# Editing a minibinder against a bacterial iron chaperone

The target is a bacterial iron chaperone, or possibly one domain of it. The binder is an 86-residue helical miniprotein.

Target sequence: MTFDDYLQRIADEKPRERMRNLLLHVQRTFPELKPVIKWNQPMFTDHGTFIIGFSIAKKHIALAPEYVALEAFRDDFLARGYKLTKMLVQIPHTNNVDEALIDRVIAFNINYKKDRDGFWLPSR

Starting binder: MTLLEMFDKYVEQLDDYSESDKEHLKQIRKFLKRAEKKGMTLEEAADQFVKEYPDDPDYDEYEDLVLDLFWFFMREIDEERRRRRR

This is the structural model for those sequences.
């Protein structure tokens, strides 16, 4: 399954195009990251480690940046009106997708995991 | 680890959740119990949930919890596969 195959499964055009634009942005901005579909979700990896993943919901895009980035960027996410759950950042389809903030999160995770071997961070 | 065991671990790790979340989590647990009895994988359970609840007036609340839970499950399943015993 490719990212295009994943995107075709999103029925509503506006959420689909928002996700397409976000995935393209990440791919263009971080060409060293490898795009993969795992667990039916689009993800980006670096040297076999998970950097960031995405899901779509009826009313929002979800980012999965793992717990370290969730905590490190908590105030930045909240300042944009995004909602945080245990695993996810929720970006309402009615809100801007702040690509500059997401770039900072991705750069943070690349650096944080540069010397790690596991796909996921260990359980806290 | 079973779907129900992972679900219970997820709930134990939640800091705070509302009375509405408690009711939604209770219904999600009932769904996962049925999925486990049928031998569903995580992916099959996720697909079945979307088909079972699309007209529920609380669909958005269910979707938020289930999506968060499935990202937790992905990690737990991969971690268990690493730990090995078979």
């Amino acid at each position: 399954m490719t990212f295009d195959d994943y995107l075709q499964r999103i029925a509503d055009e506006k959420p689909r195009e928002r996700m397409r634009n976000l995935l393209l942005h990440v791919q263009r901005t971080f060409p060293e990251l490898k795009p993969v579909i795992k667990w039916n979700q689009p993800m980006f990896t670096d040297h076999g480690t998970f950097i960031i993943g995405f899901s779509i919901a009826k009313k929002h895009i979800a980012l999965a940046p793992e717990y370290v980035a969730l905590e490190a960027f908590r105030d930045d996410f909240l300042a944009r009106g995004y909602k945080l759950t245990k695993m996810l950042v929720q970006i309402p389809h009615t809100n801007n997708v702040d690509e500059a903030l997401i770039d900072r999160v991705i750069a943070f995770n690349i650096n944080y995991k540069k010397d790690r071997d596991g796909f996921w961070l260990p359980s806290r | 680890m079973t779907l129900l065991e992972m679900f219970d671990k997820y709930v134990e790790q939640l800091d705070d959740y509302s009375e509405s979340d408690k009711e939604h989590l209770k219904q999600i647990r009932k769904f996962l119990k049925r999925a486990e009895k049928k031998g569903m994988t995580l992916e099959e359970a996720a697909d079945q949930f979307v088909k079972e609840y699309p007209d529920d007036p609380d669909y958005d609340e269910y979707e938020d919890l289930v999506l968060d839970l499935f990202w937790f499950f992905m990690r737990e399943i991969d971690e268990e596969r690493r730990r090995r015993r078979r």

The site spans a sheet and nearby loops. On the target, Met43, Phe50, Ser55 and Leu88 lie between Trp39 and Trp120 on one side and Lys58, Lys59 and Lys86 around the rest of the site. The binder meets it mainly with helix 4.

Nothing is measured in a lab: structures are predicted, and each effect is judged by a computed interface score. All edits are in the binder, and each trial is compared with the best design so far.

## 1. What do Asp64→Tyr, Asp68→Thr and Met74→Ile do?

Result: The variant is predicted to bind far worse and is dropped. Originally these helix 4 residues hydrogen-bond to target His60 (Asp64), hydrogen-bond to the target's Thr85–Met87 loop (Asp68) and rest on target Trp39 (Met74). The variant cannot be placed reliably, so its contacts are unknown.

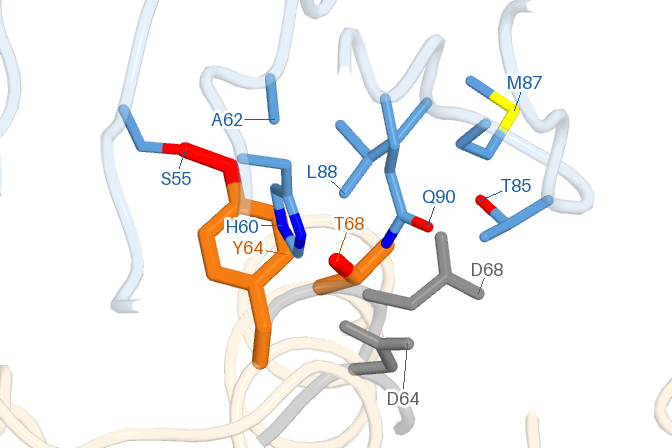
Asp68→Thr and Asp64→Tyr near target His60, Thr85 and Met87, with old side chains gray, new ones orange and target residues blue. Only one of the repeated predictions is pictured each time, with dashes for its possible hydrogen bonds; the discussion ignores those that don't recur across predictions.

## 2. How do Asp68→Ile and Arg75→Leu fare?

Result: Predicted binding is much weaker, and neither edit is kept. Asp68 hydrogen-bonds to target Thr85 and the backbone of Lys86 and Met87; Arg75 does so to target Ser123 and the backbone of Leu121 and Pro122. The greasy replacements only pack, Ile68 on target Met87 and Leu88, Leu75 on target Pro122, and the binder shifts. Both loops probably need polar partners.

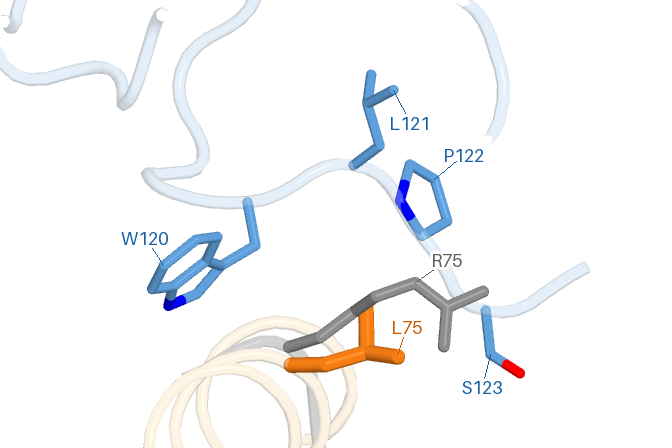
Arg75→Leu beside target Trp120 to Ser123, with the old binder overlaid on the new pose.

## 3. What follows from Glu43→Asp and Leu67→Ala?

Result: The pair is predicted to be highly damaging and is discarded. On helix 3, Asp43 still touches target Trp39, though binder Leu42 no longer does. Leu67 lies against target Ser55 and Leu88, whereas Ala67 only grazes Leu88. A gap under helix 4 is a plausible cause.

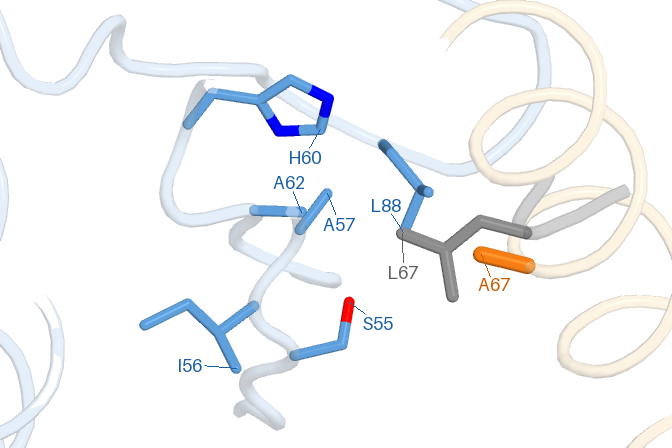
Leu67→Ala near target Ser55, Ala57 and Leu88.

## 4. What about Tyr10→Val, Tyr59→Trp and Leu67→Asp?

Result: This variant is far inferior by the score and is set aside. Val10, on helix 1, loses the tyrosine's contact with target Lys86, as does binder Gln13. Trp59 only brushes target Lys58, where tyrosine packed. Asp67 makes little contact and brings charge near greasy target Leu88. Any of these may contribute.

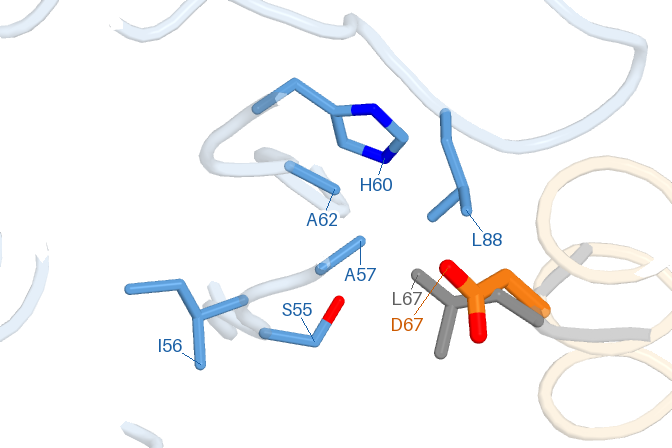
Leu67→Asp near target Ala57, His60 and Leu88.

## 5. What happens with Leu67→Tyr and Arg75→Tyr?

Result: The design is predicted to bind much worse and is not kept. Tyr67 retains target Ser55 but loses Leu88. Tyr75 still packs and hydrogen-bonds along the target's Trp120–Ser123 loop, yet binder Asp78 loses its links to target Lys38 and Trp39. The bulky rings may disturb how helix 4 sits.

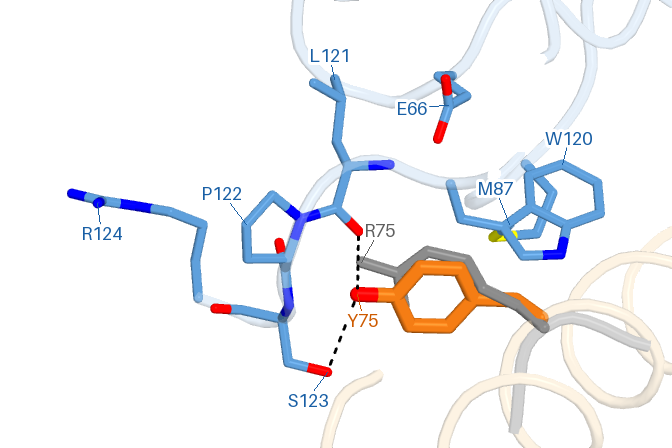
Arg75→Tyr beside target Trp120, Leu121, Pro122 and Ser123.

## 6. What comes of Lys37→Arg and Lys38→Glu?

Result: These edits are predicted to be harmless but bring no gain, so they are left behind. Neither helix 2 position holds a steady target contact before or after, which probably explains why even a charge reversal passes.

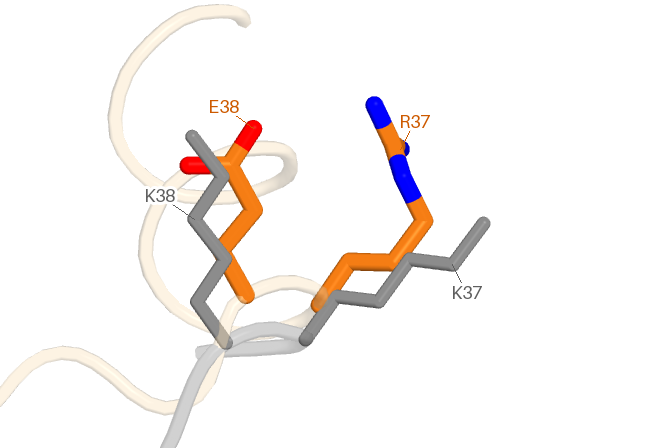
Binder edits Lys37→Arg and Lys38→Glu, with no target residue near enough to draw.

## 7. How do Ser18→Ala and Lys51→Arg fare?

Result: Predicted binding is far weaker, and both are dropped. Neither position, in a loop and helix 3 respectively, steadily touches the target in either design. Elsewhere, binder Leu67 loses target Leu88 and binder Asp78 loses target Trp39, but the contacts do not explain why such mild edits do this.

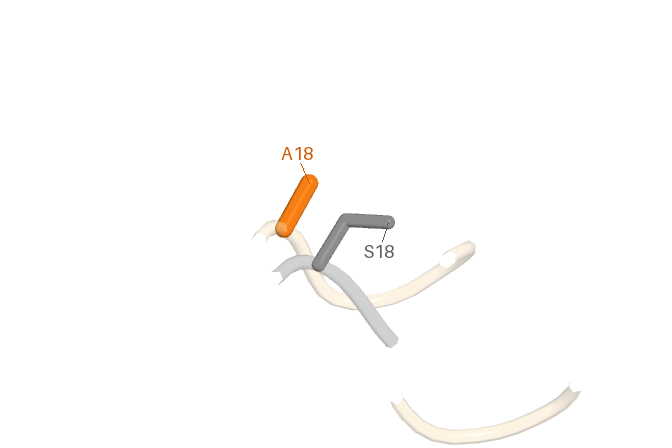
Ser18→Ala, with no target residue close enough to show.

## 8. What do Ile77→Arg and Asp78→Ile do?

Result: They are predicted to be harmful and are not adopted. Ile77 packs on target Trp39, which Arg77 hardly reaches. Asp78 forms a salt bridge with target Lys38 and hydrogen bonds with target Trp39 and Trp120. Ile78 packs on both rings and target Phe119, but that apparently cannot make up for the losses.

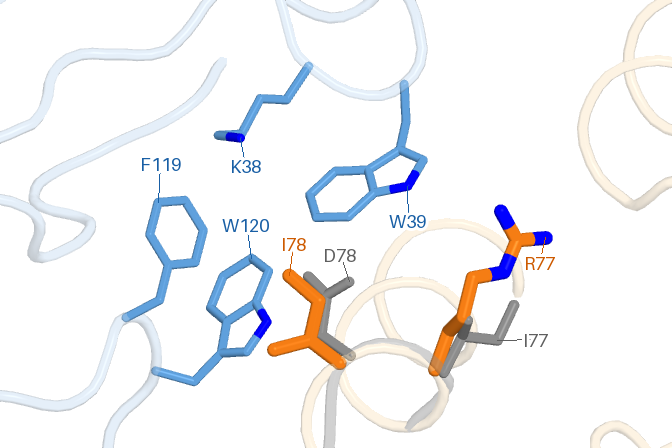
Asp78→Ile and Ile77→Arg near target Lys38, Trp39, Phe119 and Trp120.

## 9. What follows from Glu43→Ile and Phe73→Leu?

Result: The variant is predicted to bind better and becomes the best design so far. Glu43 touches target Trp39; Ile43 does too and adds target Asn40. Position 73 has no steady target contact either way. A nonpolar side chain probably suits the tryptophan ring better than an acid, though Leu73 may help indirectly.

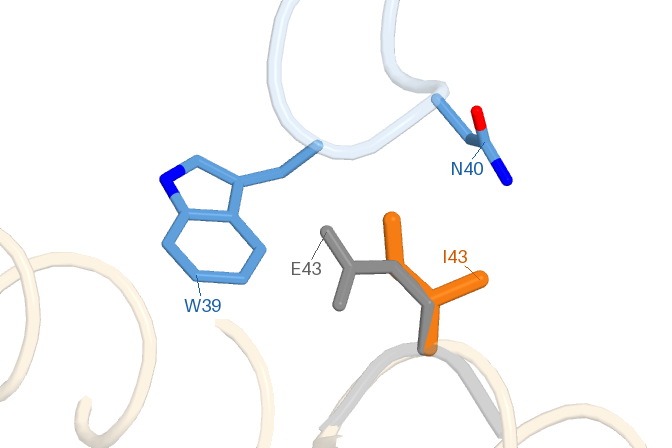
Glu43→Ile beside target Trp39 and Asn40.

## 10. What about Ile43→Val, Asp64→Thr and Val66→Ala?

Result: The score is about unchanged, so the best design so far stands. Val43 keeps target Trp39 but loses Asn40. Thr64 gives up the hydrogen bond to target His60, and position 66 has no steady contact before or after. Both lost contacts seem dispensable.

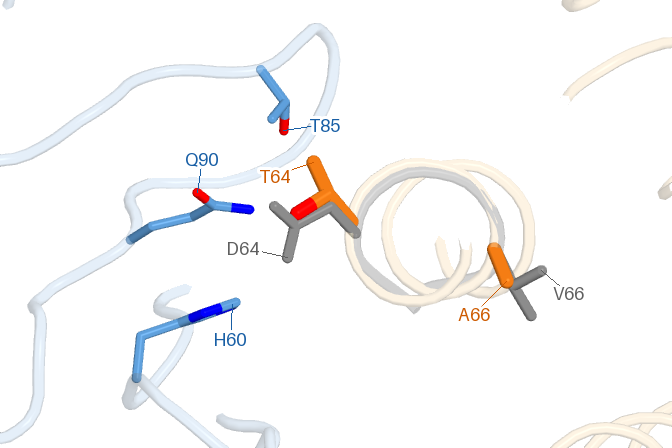
Asp64→Thr and Val66→Ala near target His60, Thr85 and Gln90.

## 11. What happens with Asp68→Trp and Arg75→Met?

Result: The pair is predicted to be severely damaging and is discarded. No dependable binding pose emerges. As in trial 2, the edits remove the side chains that hydrogen-bond to the target's Thr85–Met87 and Leu121–Ser123 loops, and tryptophan may also be too large for the aspartate's space.

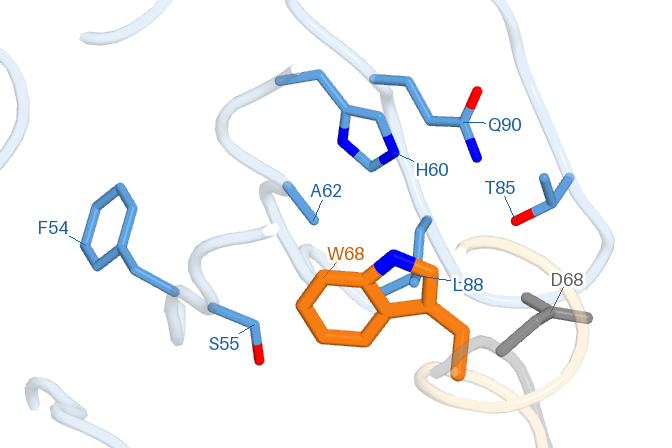
Asp68→Trp near target Thr85, Leu88 and Gln90, with the variant overlaid on the earlier design's pose.

## 12. What comes of Leu67→Tyr, Asp68→Glu and Glu79→Trp?

Result: The design is predicted to bind far worse and is dropped. Tyr67 trades target Ser55 and Leu88 for Ala57. Glu68 preserves the aspartate's hydrogen bonds, and Trp79 packs on target Trp120 and Pro122, where glutamate only grazed Trp120. However, binder Trp71 loses target Met87, and binder Arg82 nears the like-charged target Lys38. The added bulk may unseat the helix.

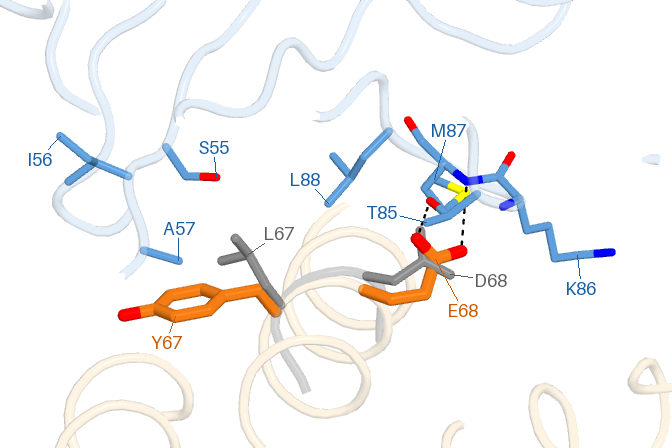
Asp68→Glu and Leu67→Tyr near target Ala57, Thr85, Lys86 and Met87.

## 13. How do Val50→Leu, Pro54→Lys and Arg75→Lys fare?

Result: Together they are predicted to be advantageous, and all carry forward. Positions 50 (helix 3) and 54 (a loop) have no steady target contact before or after. Lys75 keeps the positive charge, the packing on target Trp120 and the hydrogen bond to the target's Leu121 backbone, but loses Ser123. Binder Leu67 moves from target Ser55 and Leu88 to Ala57. These contacts do not explain the gain.

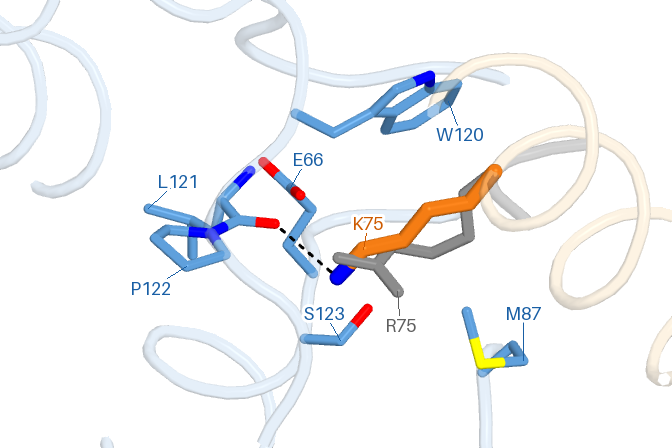
Arg75→Lys near target Trp120, Leu121 and Ser123.

## 14. What do Glu36→Asp, Ile43→Val and Arg81→Glu do?

Result: They are predicted to be tolerated, without benefit, and are not kept. Position 36 stays off the interface, and Val43 again holds target Trp39 without Asn40. Arg81 only skims target Trp39, so Glu81 probably gives up little by losing that contact.

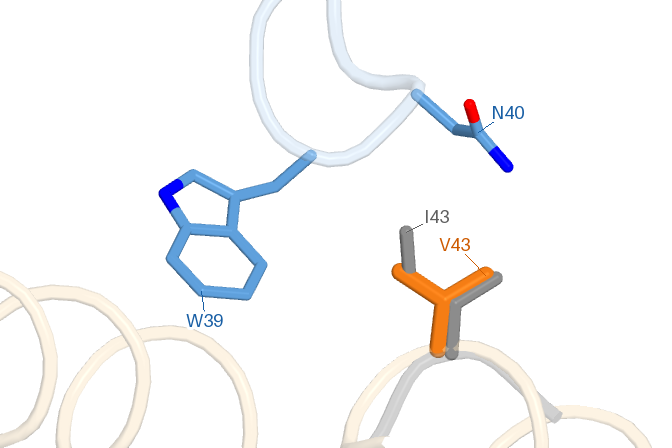
Ile43→Val next to target Trp39 and Asn40.

## 15. What follows from Ile43→Val, Glu44→Gln and Asp56→His?

Result: Predicted binding is about the same, and the best design so far remains. Here Val43 touches both target Trp39 and Asn40, while positions 44 and 56 still lack steady contacts. Valine appears to substitute for isoleucine whether or not it reaches target Asn40.

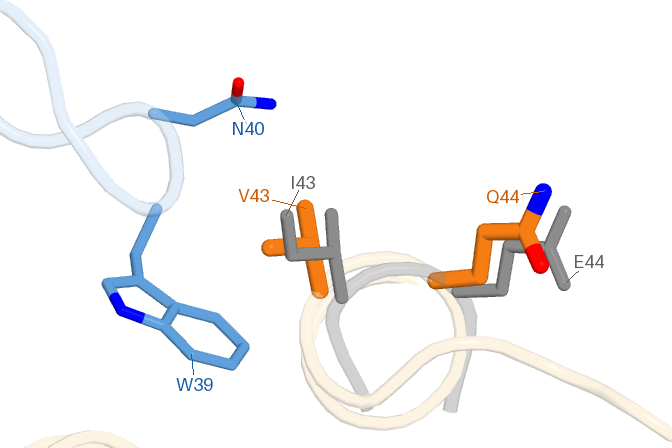
Ile43→Val and Glu44→Gln near target Trp39 and Asn40.

## 16. What about Leu67→Glu, Trp71→Ser and Asp78→Val?

Result: The variant is greatly inferior by the score and is discarded. Trp71 fills a pocket that includes target Met43, Phe50, Met87, Leu88 and Trp120, and hydrogen-bonds to target Ser55. Ser71 touches only target Met87 and Leu88. Val78 loses the aspartate's polar bonds, while Glu67 leaves target Ala57 and hydrogen-bonds to target His60 and Gln90. The emptied pocket is a likely cause, though it is not tested alone.

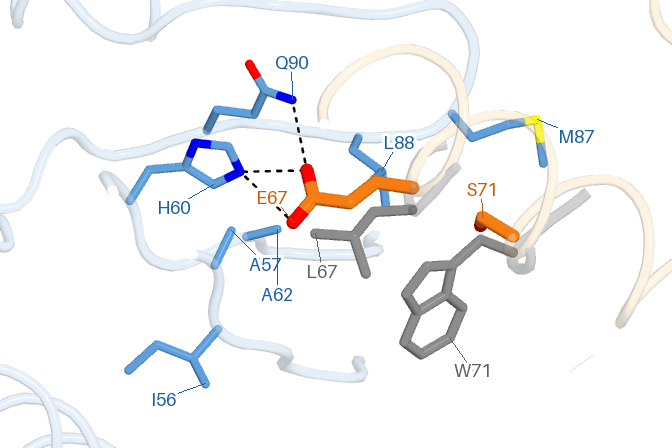
Trp71→Ser and Leu67→Glu near target His60, Met87, Leu88 and Gln90.

## 17. What happens with Gln13→Glu and Asp64→Gly?

Result: The edits are predicted to be neutral and are not adopted. On helix 1, Glu13 replaces a hydrogen bond to target Lys86 with a salt bridge. Gly64 loses the bond to target His60. As in trial 10, that bond looks optional, although a gain and a loss could cancel here.

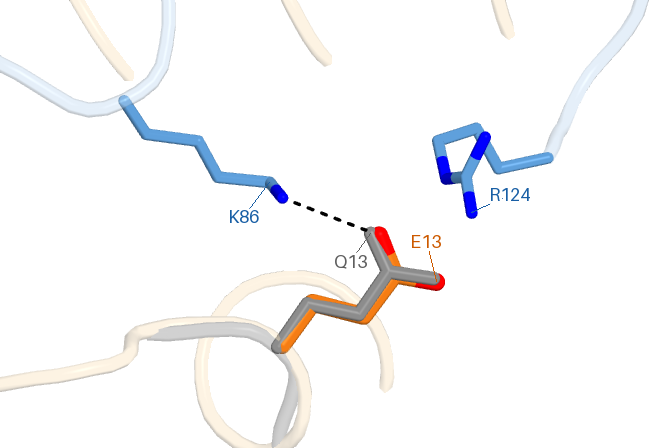
Gln13→Glu near target Lys86 and Arg124.

## Which design is best overall?

The design from trial 13 carries Glu43→Ile, Val50→Leu, Pro54→Lys, Phe73→Leu and Arg75→Lys. It is predicted to bind far better than the start, with a confidently modelled interface.

Final binder: MTLLEMFDKYVEQLDDYSESDKEHLKQIRKFLKRAEKKGMTLIEAADQFLKEYKDDPDYDEYEDLVLDLFWFLMKEIDEERRRRRR

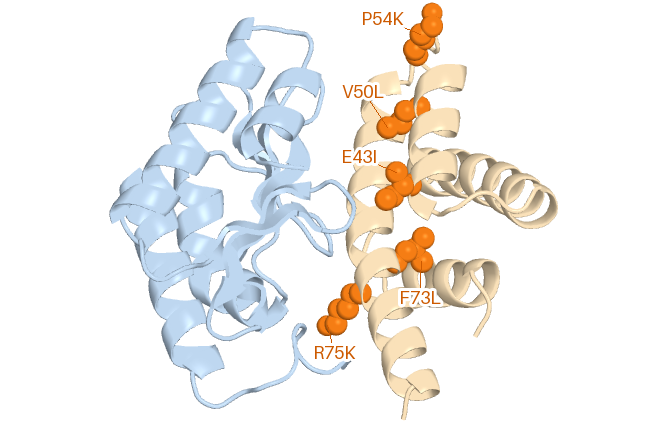
The final complex, with the target pale blue, the binder pale orange and side chains that differ from the start as orange spheres.

## What does this target want from a binder?

The predictions favor a helix with a large aromatic, binder Trp71, in the central pocket and a mid-sized nonpolar Leu67 beside it. Polar anchors flank them: binder Asp68 for the target's Thr85–Met87 loop, Lys75 or Arg75 for the target's Leu121 backbone, and Asp78 for target Lys38, Trp39 and Trp120.

Around target Trp39, they favor nonpolar binder residues: Leu42, Met74, Ile77 and isoleucine or valine at 43. Binder Tyr10 and Phe72 pack on target Lys86, and binder Asp60 pairs with target Lys59. Binder position 64 accepts aspartate, threonine or glycine.

The predictions disfavor making the polar anchors greasy, shrinking Trp71, or putting a tiny, acidic or aromatic side chain at binder position 67. Extra packing does not guarantee a gain, and edits away from the interface can matter in either direction. Since every trial combines edits, these preferences for individual positions remain inferences.